# Editing a minibinder against a MarR family regulator

A tyrosine, the only aromatic residue at the site, sits on a helical surface where alanines, leucines and methionine mingle with lysines and glutamates. This surface belongs to a MarR family EPS-associated transcriptional regulator from Pseudomonadota, and the binder facing it is a 90-residue protein with three helices. All structures and binding outcomes here come from prediction rather than measurement.

Target sequence: MTKLKQLQEDTHFRVLALLEKNPDISQRDMAKALGVSLGGANYALRALVDRGMVKAQNFSKSERKLAYAYVLTPQGLAEKTKLTAYFLKRKMAEYEALKAEIDSLQHALHDQRQSALTFDNEH

Starting binder: MLKELFKKFIDNSFEQMKKLAEKHKDEDLLEKAEKMYKALREFWAEYFEEEDDDDDDDDDDDEEDLEELFEEFDEAHDEFIAYLRKKLSQ

Binder helix 1 runs along target P74, L77, T81 and L88. Helix 2 meets target K89 and M92, and helix 3 follows the target from P74 to K89, passing the tyrosine, Y86. Each variant carries two edits to the binder and is compared with the parent sequence, the best design up to that point.

## D74→K and L84→K

In helix 3, binder D74 forms a salt bridge with target K82 and a hydrogen bond with Y86, while binder L84 rests on target P74. Changing both to lysine is predicted to weaken binding greatly. No reliable complex emerges, but charge repulsion near target K82 and the loss of a nonpolar partner for the proline are both plausible causes.

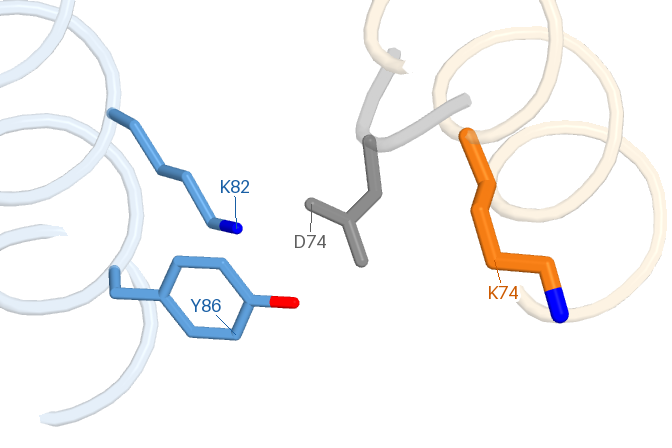
D74→K laid onto the parent structure beside target K82 and Y86, with the old side chain gray, the new one orange and target residues blue. Dashes in these pictures mark polar contacts in a single prediction; some don't hold up in repeat predictions, and the text doesn't count them.

## D60→E and F70→M

Binder D60 lies in a loop with no lasting target contact, whereas F70 in helix 3 covers target A85, Y86 and K89. The predicted effect is negative. E60 stays clear of the target, M70 loses A85, and the binder's salt bridges to K82 disappear. A flexible methionine probably fills this space less well than a flat ring.

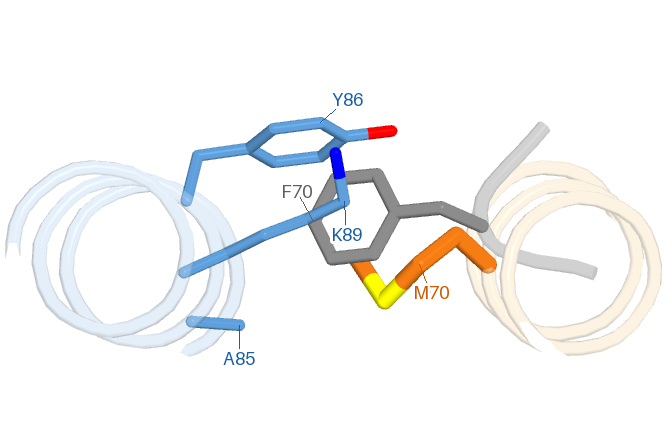
F70→M with target A85, Y86 and K89.

## F73→M and L88→M

Also in helix 3, binder F73 lies against target T81, K82 and A85, and binder L88 touches target P74. The variant is expected to be a much weaker binder, and its placement on the target is uncertain. Losing a rigid ring from the middle of the interface is a likely cause, though the edits cannot be separated.

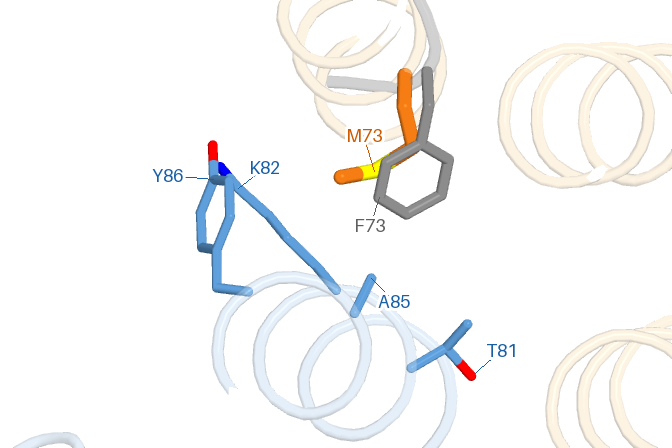
F73→M with target T81, K82, A85 and Y86.

## Q16→K and L88→A

Binder Q16 in helix 1 hydrogen-bonds to target E20 and touches L77, while binder L88 meets target P74. This pair is predicted to strengthen binding. K16 forms a salt bridge with target E20. A88 makes no lasting contact, but binder M17 and L29 now reach the proline. The new charge pair may explain the gain, with a possible contribution from repacking. The variant becomes the parent sequence.

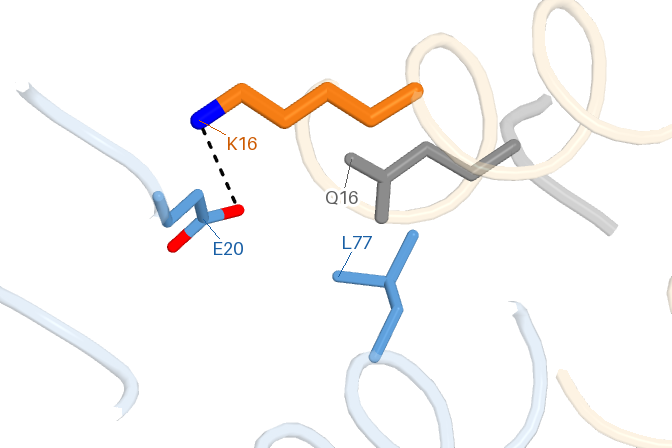
Q16→K with target E20 and L77.

## E67→D and H77→Y

In helix 3, binder E67 pairs with target K89, and H77 hydrogen-bonds to the backbone of target A78 while touching K82. The edits are predicted to be harmless, with no clear gain. The shorter D67 hardly reaches K89, while Y77 stays against A78 and K82 and hydrogen-bonds to target E79. Either the salt bridge matters little or the tyrosine compensates. The parent sequence stays.

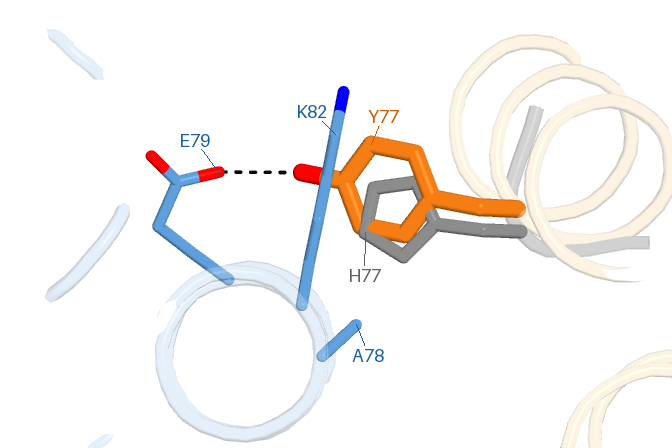
H77→Y with target A78, E79 and K82.

## F43→L and F70→I

Binder F43 in helix 2 and F70 both lean on target K89, and F70 also covers A85 and Y86. Replacing them is predicted to be very harmful, and no dependable arrangement of the complex appears. Both new residues are nonpolar, so hydrophobicity alone seems insufficient at one or both positions.

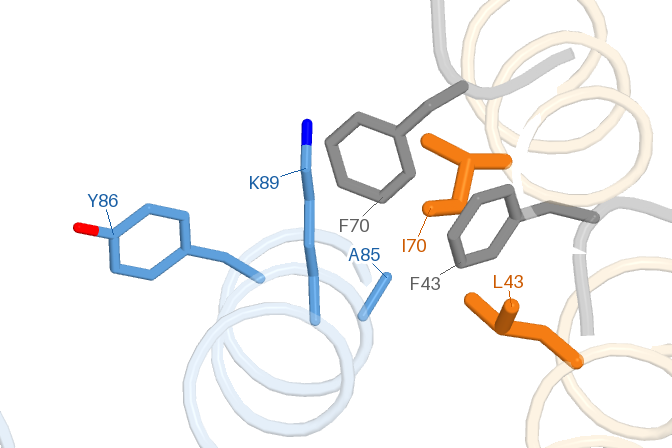
F70→I and F43→L with target A85, Y86 and K89.

## W44→Y and H77→Q

Binder W44 in helix 2 spans target L88, K89 and M92, and H77 bonds to the backbone of target A78. The predicted effect is strongly negative, with the binder's position left unresolved. Tyrosine may cover too little of the tryptophan's patch. Position 77 may also need a ring, which the tolerated Y77 has and glutamine lacks.

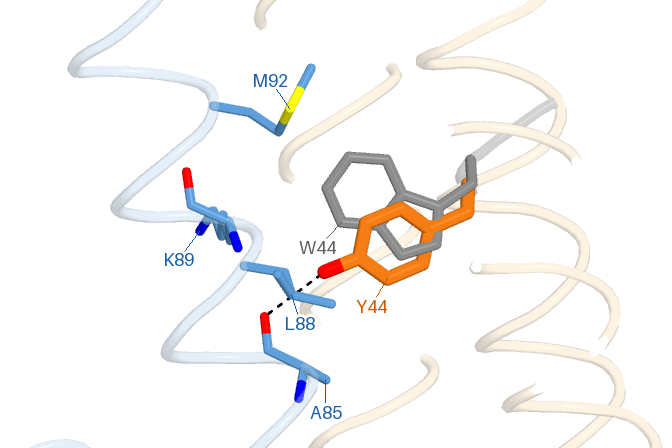
W44→Y with target A85, L88, K89 and M92.

## F9→H and F70→W

Binder F9 in helix 1 contacts target T81, T84 and L88, while F70 sits over A85, Y86 and K89. This variant is expected to be a far weaker binder. H9 retains only T84. W70 keeps its partners, but binder D74 loses target Y86 and F73 loses A85. Histidine may be too small and polar, and tryptophan may crowd its neighbors.

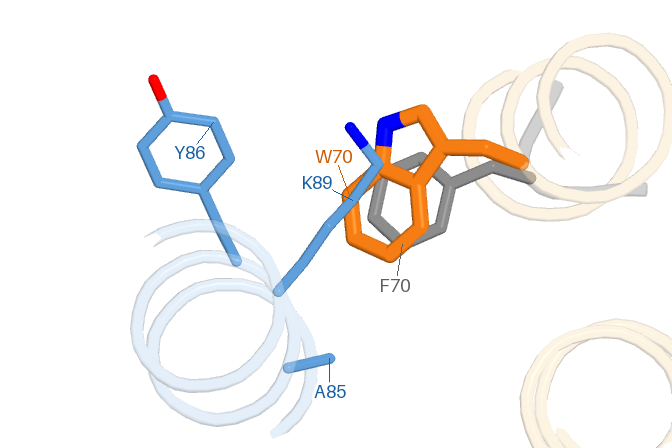
F70→W with target A85, Y86 and K89.

## F9→Y and H24→L

Here binder F9, on target T81, T84 and L88, changes together with H24, which grazes target P74 from helix 1. Predicted binding is essentially unchanged. Y9 keeps T84 and L88 and hydrogen-bonds to the backbone of T81, while L24 remains peripheral. Preserving the six-membered ring probably preserves the fit. Neither edit is carried forward.

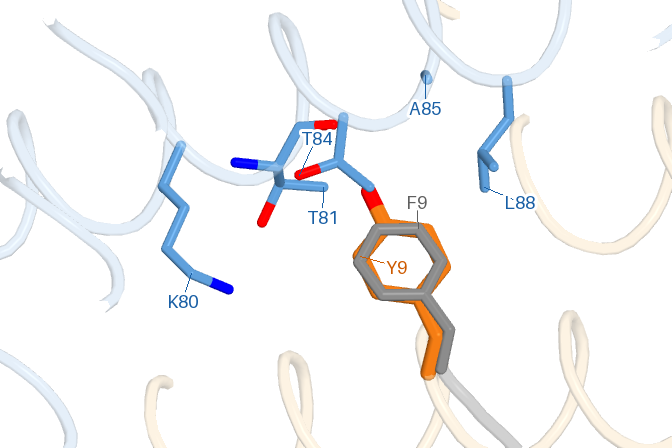
F9→Y with target K80, T81, T84, A85 and L88.

## Y37→F and D74→M

Binder Y37 in helix 2 hydrogen-bonds to target T81, and D74 does the same with target Y86. Removing both polar groups is predicted to weaken binding. F37 still touches T81, and M74 lies against K82 and Y86, but neither bond survives. Nonpolar contact apparently cannot replace at least one of them.

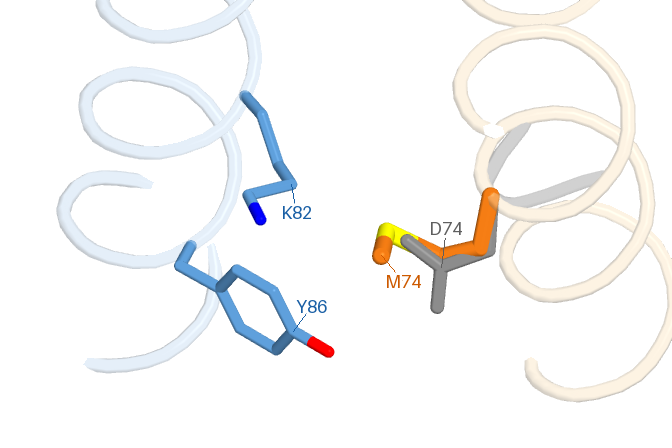
D74→M with target K82 and Y86.

## F9→M and Y47→F

Binder F9 covers target T81, T84 and L88, and Y47 in helix 2 rests on target M92. The edits are predicted to be highly harmful. M9 loses T81 while keeping T84 and L88, and F47 still meets M92. The missing ring at 9 or hydroxyl at 47 could matter, but these modest contact changes do not explain so large a drop.

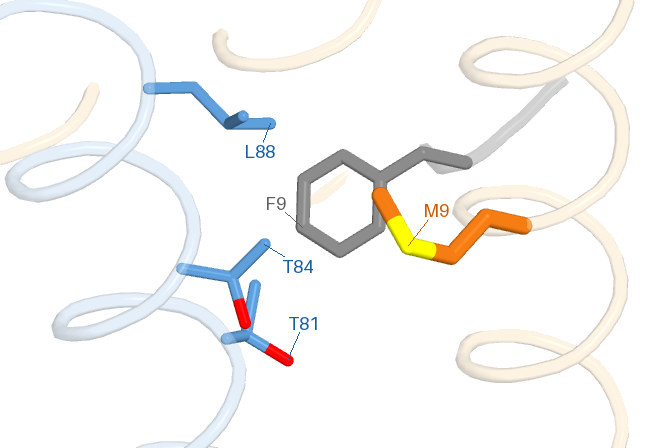
F9→M with target T81, T84 and L88.

## F6→W and F43→T

Binder F6 in helix 1 touches target L88 and M92, and F43 leans on K89. The result is expected to be a weaker binder. W6 shifts to target A85 and L88, and T43 makes no lasting contact. Threonine is probably too short to cover the lysine's hydrocarbon stem, though the bulky tryptophan may also disturb the fit.

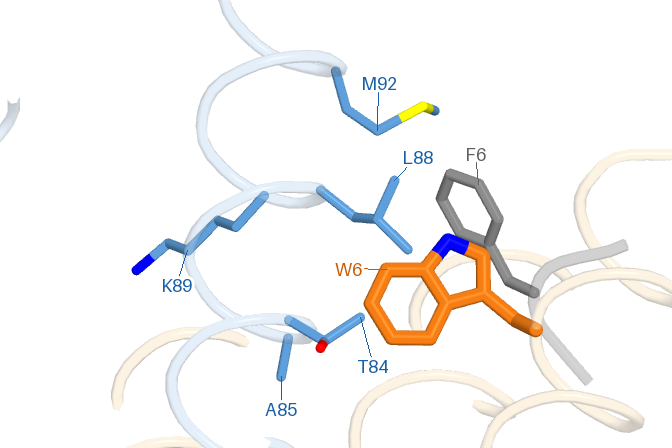
F6→W with target T84, A85, L88, K89 and M92.

## F43→S and D74→R

Binder F43 lies along target K89, and D74 hydrogen-bonds to target Y86. For this pair, the predicted effect is negative. S43 falls short of the target, and R74 only brushes Y86. The likely costs are lost packing at 43 and, at 74, a lost hydrogen bond and a positive charge near target K82.

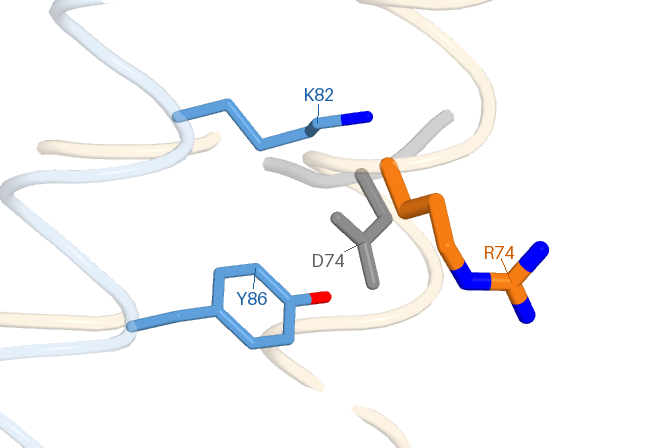
D74→R with target K82 and Y86.

## Y47→M and E67→W

Binder Y47 contacts target M92, and E67 forms a salt bridge with target K89. These edits are predicted to be harmful. M47 scarcely meets M92, W67 lies against K89 without a charge pair, and binder F6, F9 and L40 each lose a contact. Since the variant with D67 tolerates losing that bridge, the missing tyrosine or added bulk seems the likelier cause.

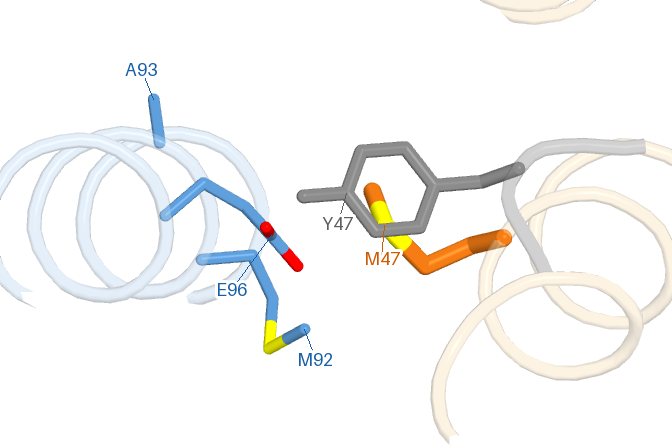
Y47→M with target M92, A93 and E96.

## F6→T and F48→L

Binder F6 touches target L88 and M92, and F48 in helix 2 also meets M92. The predicted effect is neutral. T6 and L48 make only glancing contact with M92, which suggests that these rings are dispensable while binder W44 and Y47 remain. The parent sequence is retained.

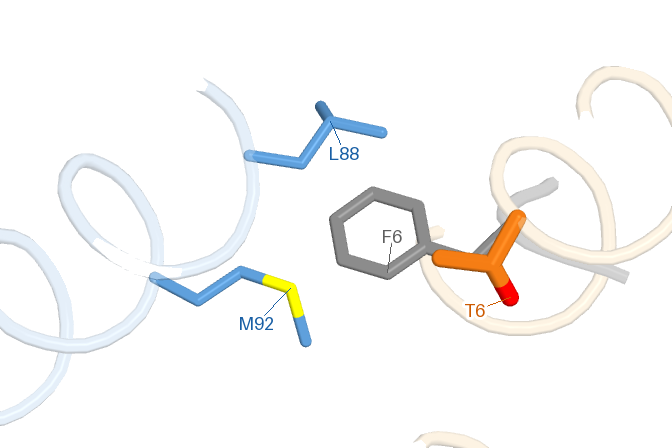
F6→T with target L88 and M92.

## M17→F and A88→E

Binder M17 in helix 1 sits over target P74, L77 and A78, while A88 has no lasting contact. The pair is predicted to be harmless but no improvement. F17 covers the same patch, and E88 just reaches target Q75. Nearby gains and losses of contact may cancel, and neither edit is kept.

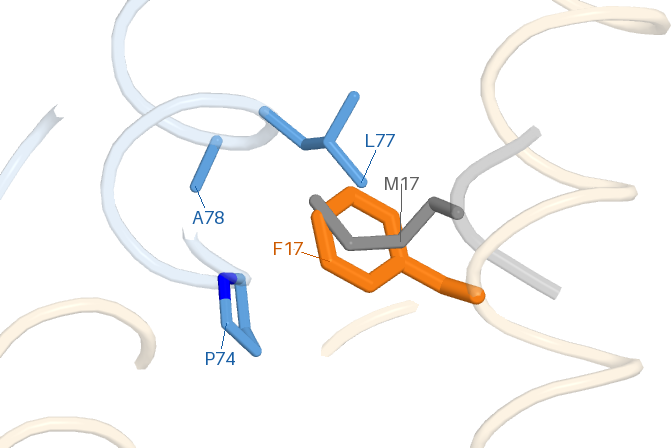
M17→F with target P74, L77 and A78.

## L20→I and F70→H

Binder L20 in helix 1 contacts target P74 and L77, and F70 covers A85, Y86 and K89. This combination is predicted to weaken binding sharply, leaving no trustworthy complex. A smaller, polar ring probably suits position 70 poorly, although isoleucine's branching near the backbone could also disturb helix 1.

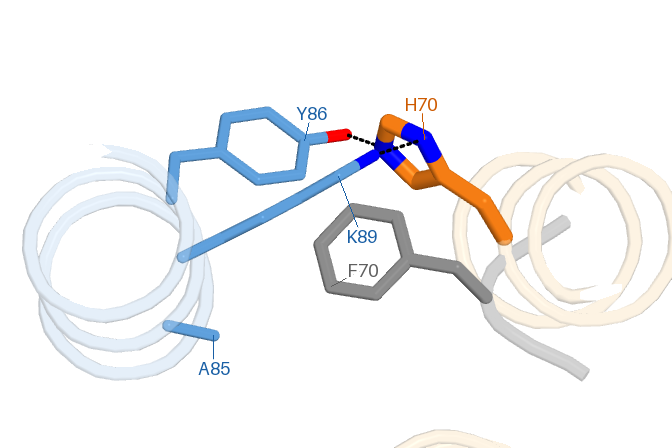
F70→H with target A85, Y86 and K89.

## M17→F and I81→M

Binder M17 lies on target P74, L77 and A78, and I81 in helix 3 touches target Q75. The variant is expected to be a stronger binder. F17 keeps its patch, while M81 reaches target M53, Q75, A78 and E79. Binder S13 also gains a hydrogen bond to target T81. Because F17 brings no gain alongside E88, methionine's longer reach is the likelier explanation, though it is never tested alone. Both edits enter the parent sequence.

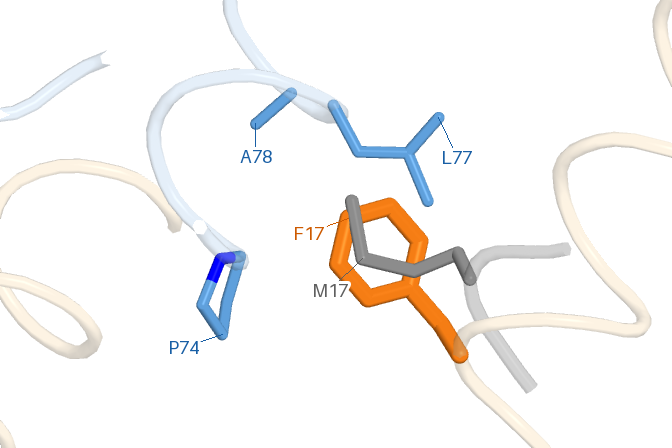
M17→F with target P74, L77 and A78.

## Y37→L and E51→K

Binder Y37 hydrogen-bonds to target T81, and E51 in helix 2 lies near the similarly charged target E96. Predicted binding stays about the same. L37 hardly contacts T81, and K51 finds no lasting partner. Relief of repulsion may offset the lost hydrogen bond, or both may matter little. The parent sequence stands.

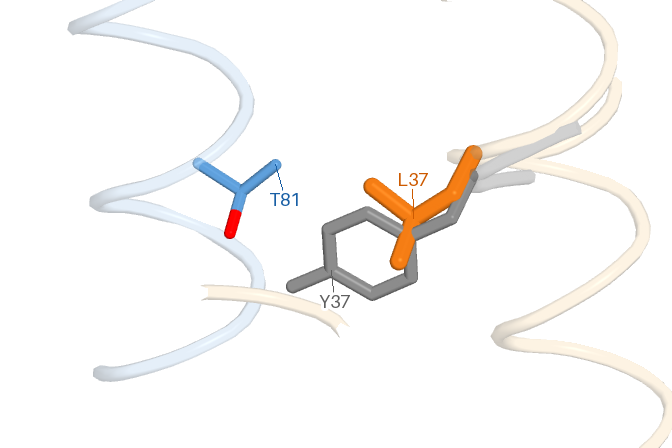
Y37→L with target T81.

## The resulting design

The best design carries Q16→K, M17→F, I81→M and L88→A. It is predicted to bind far more strongly than the starting binder, and its interface is modelled with confidence.

Final binder: MLKELFKKFIDNSFEKFKKLAEKHKDEDLLEKAEKMYKALREFWAEYFEEEDDDDDDDDDDDEEDLEELFEEFDEAHDEFMAYLRKKASQ

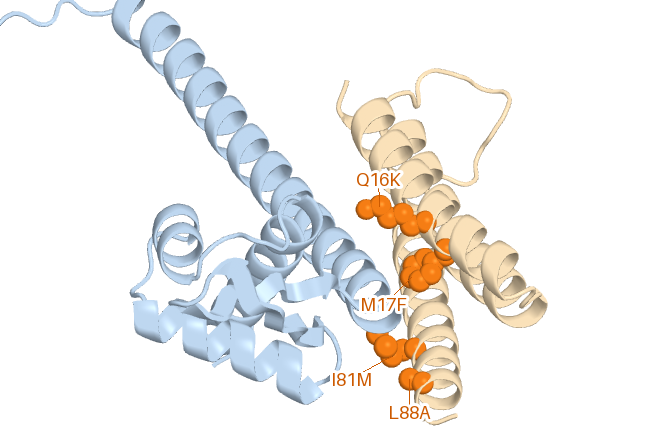
The final complex, with the target pale blue, the binder pale orange and side chains that differ from the start as orange spheres.

## What this target wants

Because the edits come in pairs, preferences at single positions are inferences. The predictions favor an aromatic core along the target's helical face. Binder F70 covers target A85, Y86 and K89, and every variant replacing it fares worse, whether the substitute is aliphatic, larger or more polar. The same holds for variants replacing binder F43, W44, Y47 or F73, which together cover the stretch from target T81 to M92. Binder position 9 accepts phenylalanine or tyrosine, and position 77 histidine or tyrosine.

Among polar contacts, the predictions favor aspartate at binder position 74, bonded to target Y86, and lysine at 16, paired with target E20. Nonpolar residues at binder positions 17, 20 and 84 surround target P74, and a long, flexible methionine at 81 extends the interface to target M53. Binder positions 6, 24, 48, 51 and 88 appear more forgiving.

The predictions argue against shrinking the central rings, enlarging F70, or exchanging the binder's D74 for a nonpolar residue or a positive charge beside target K82.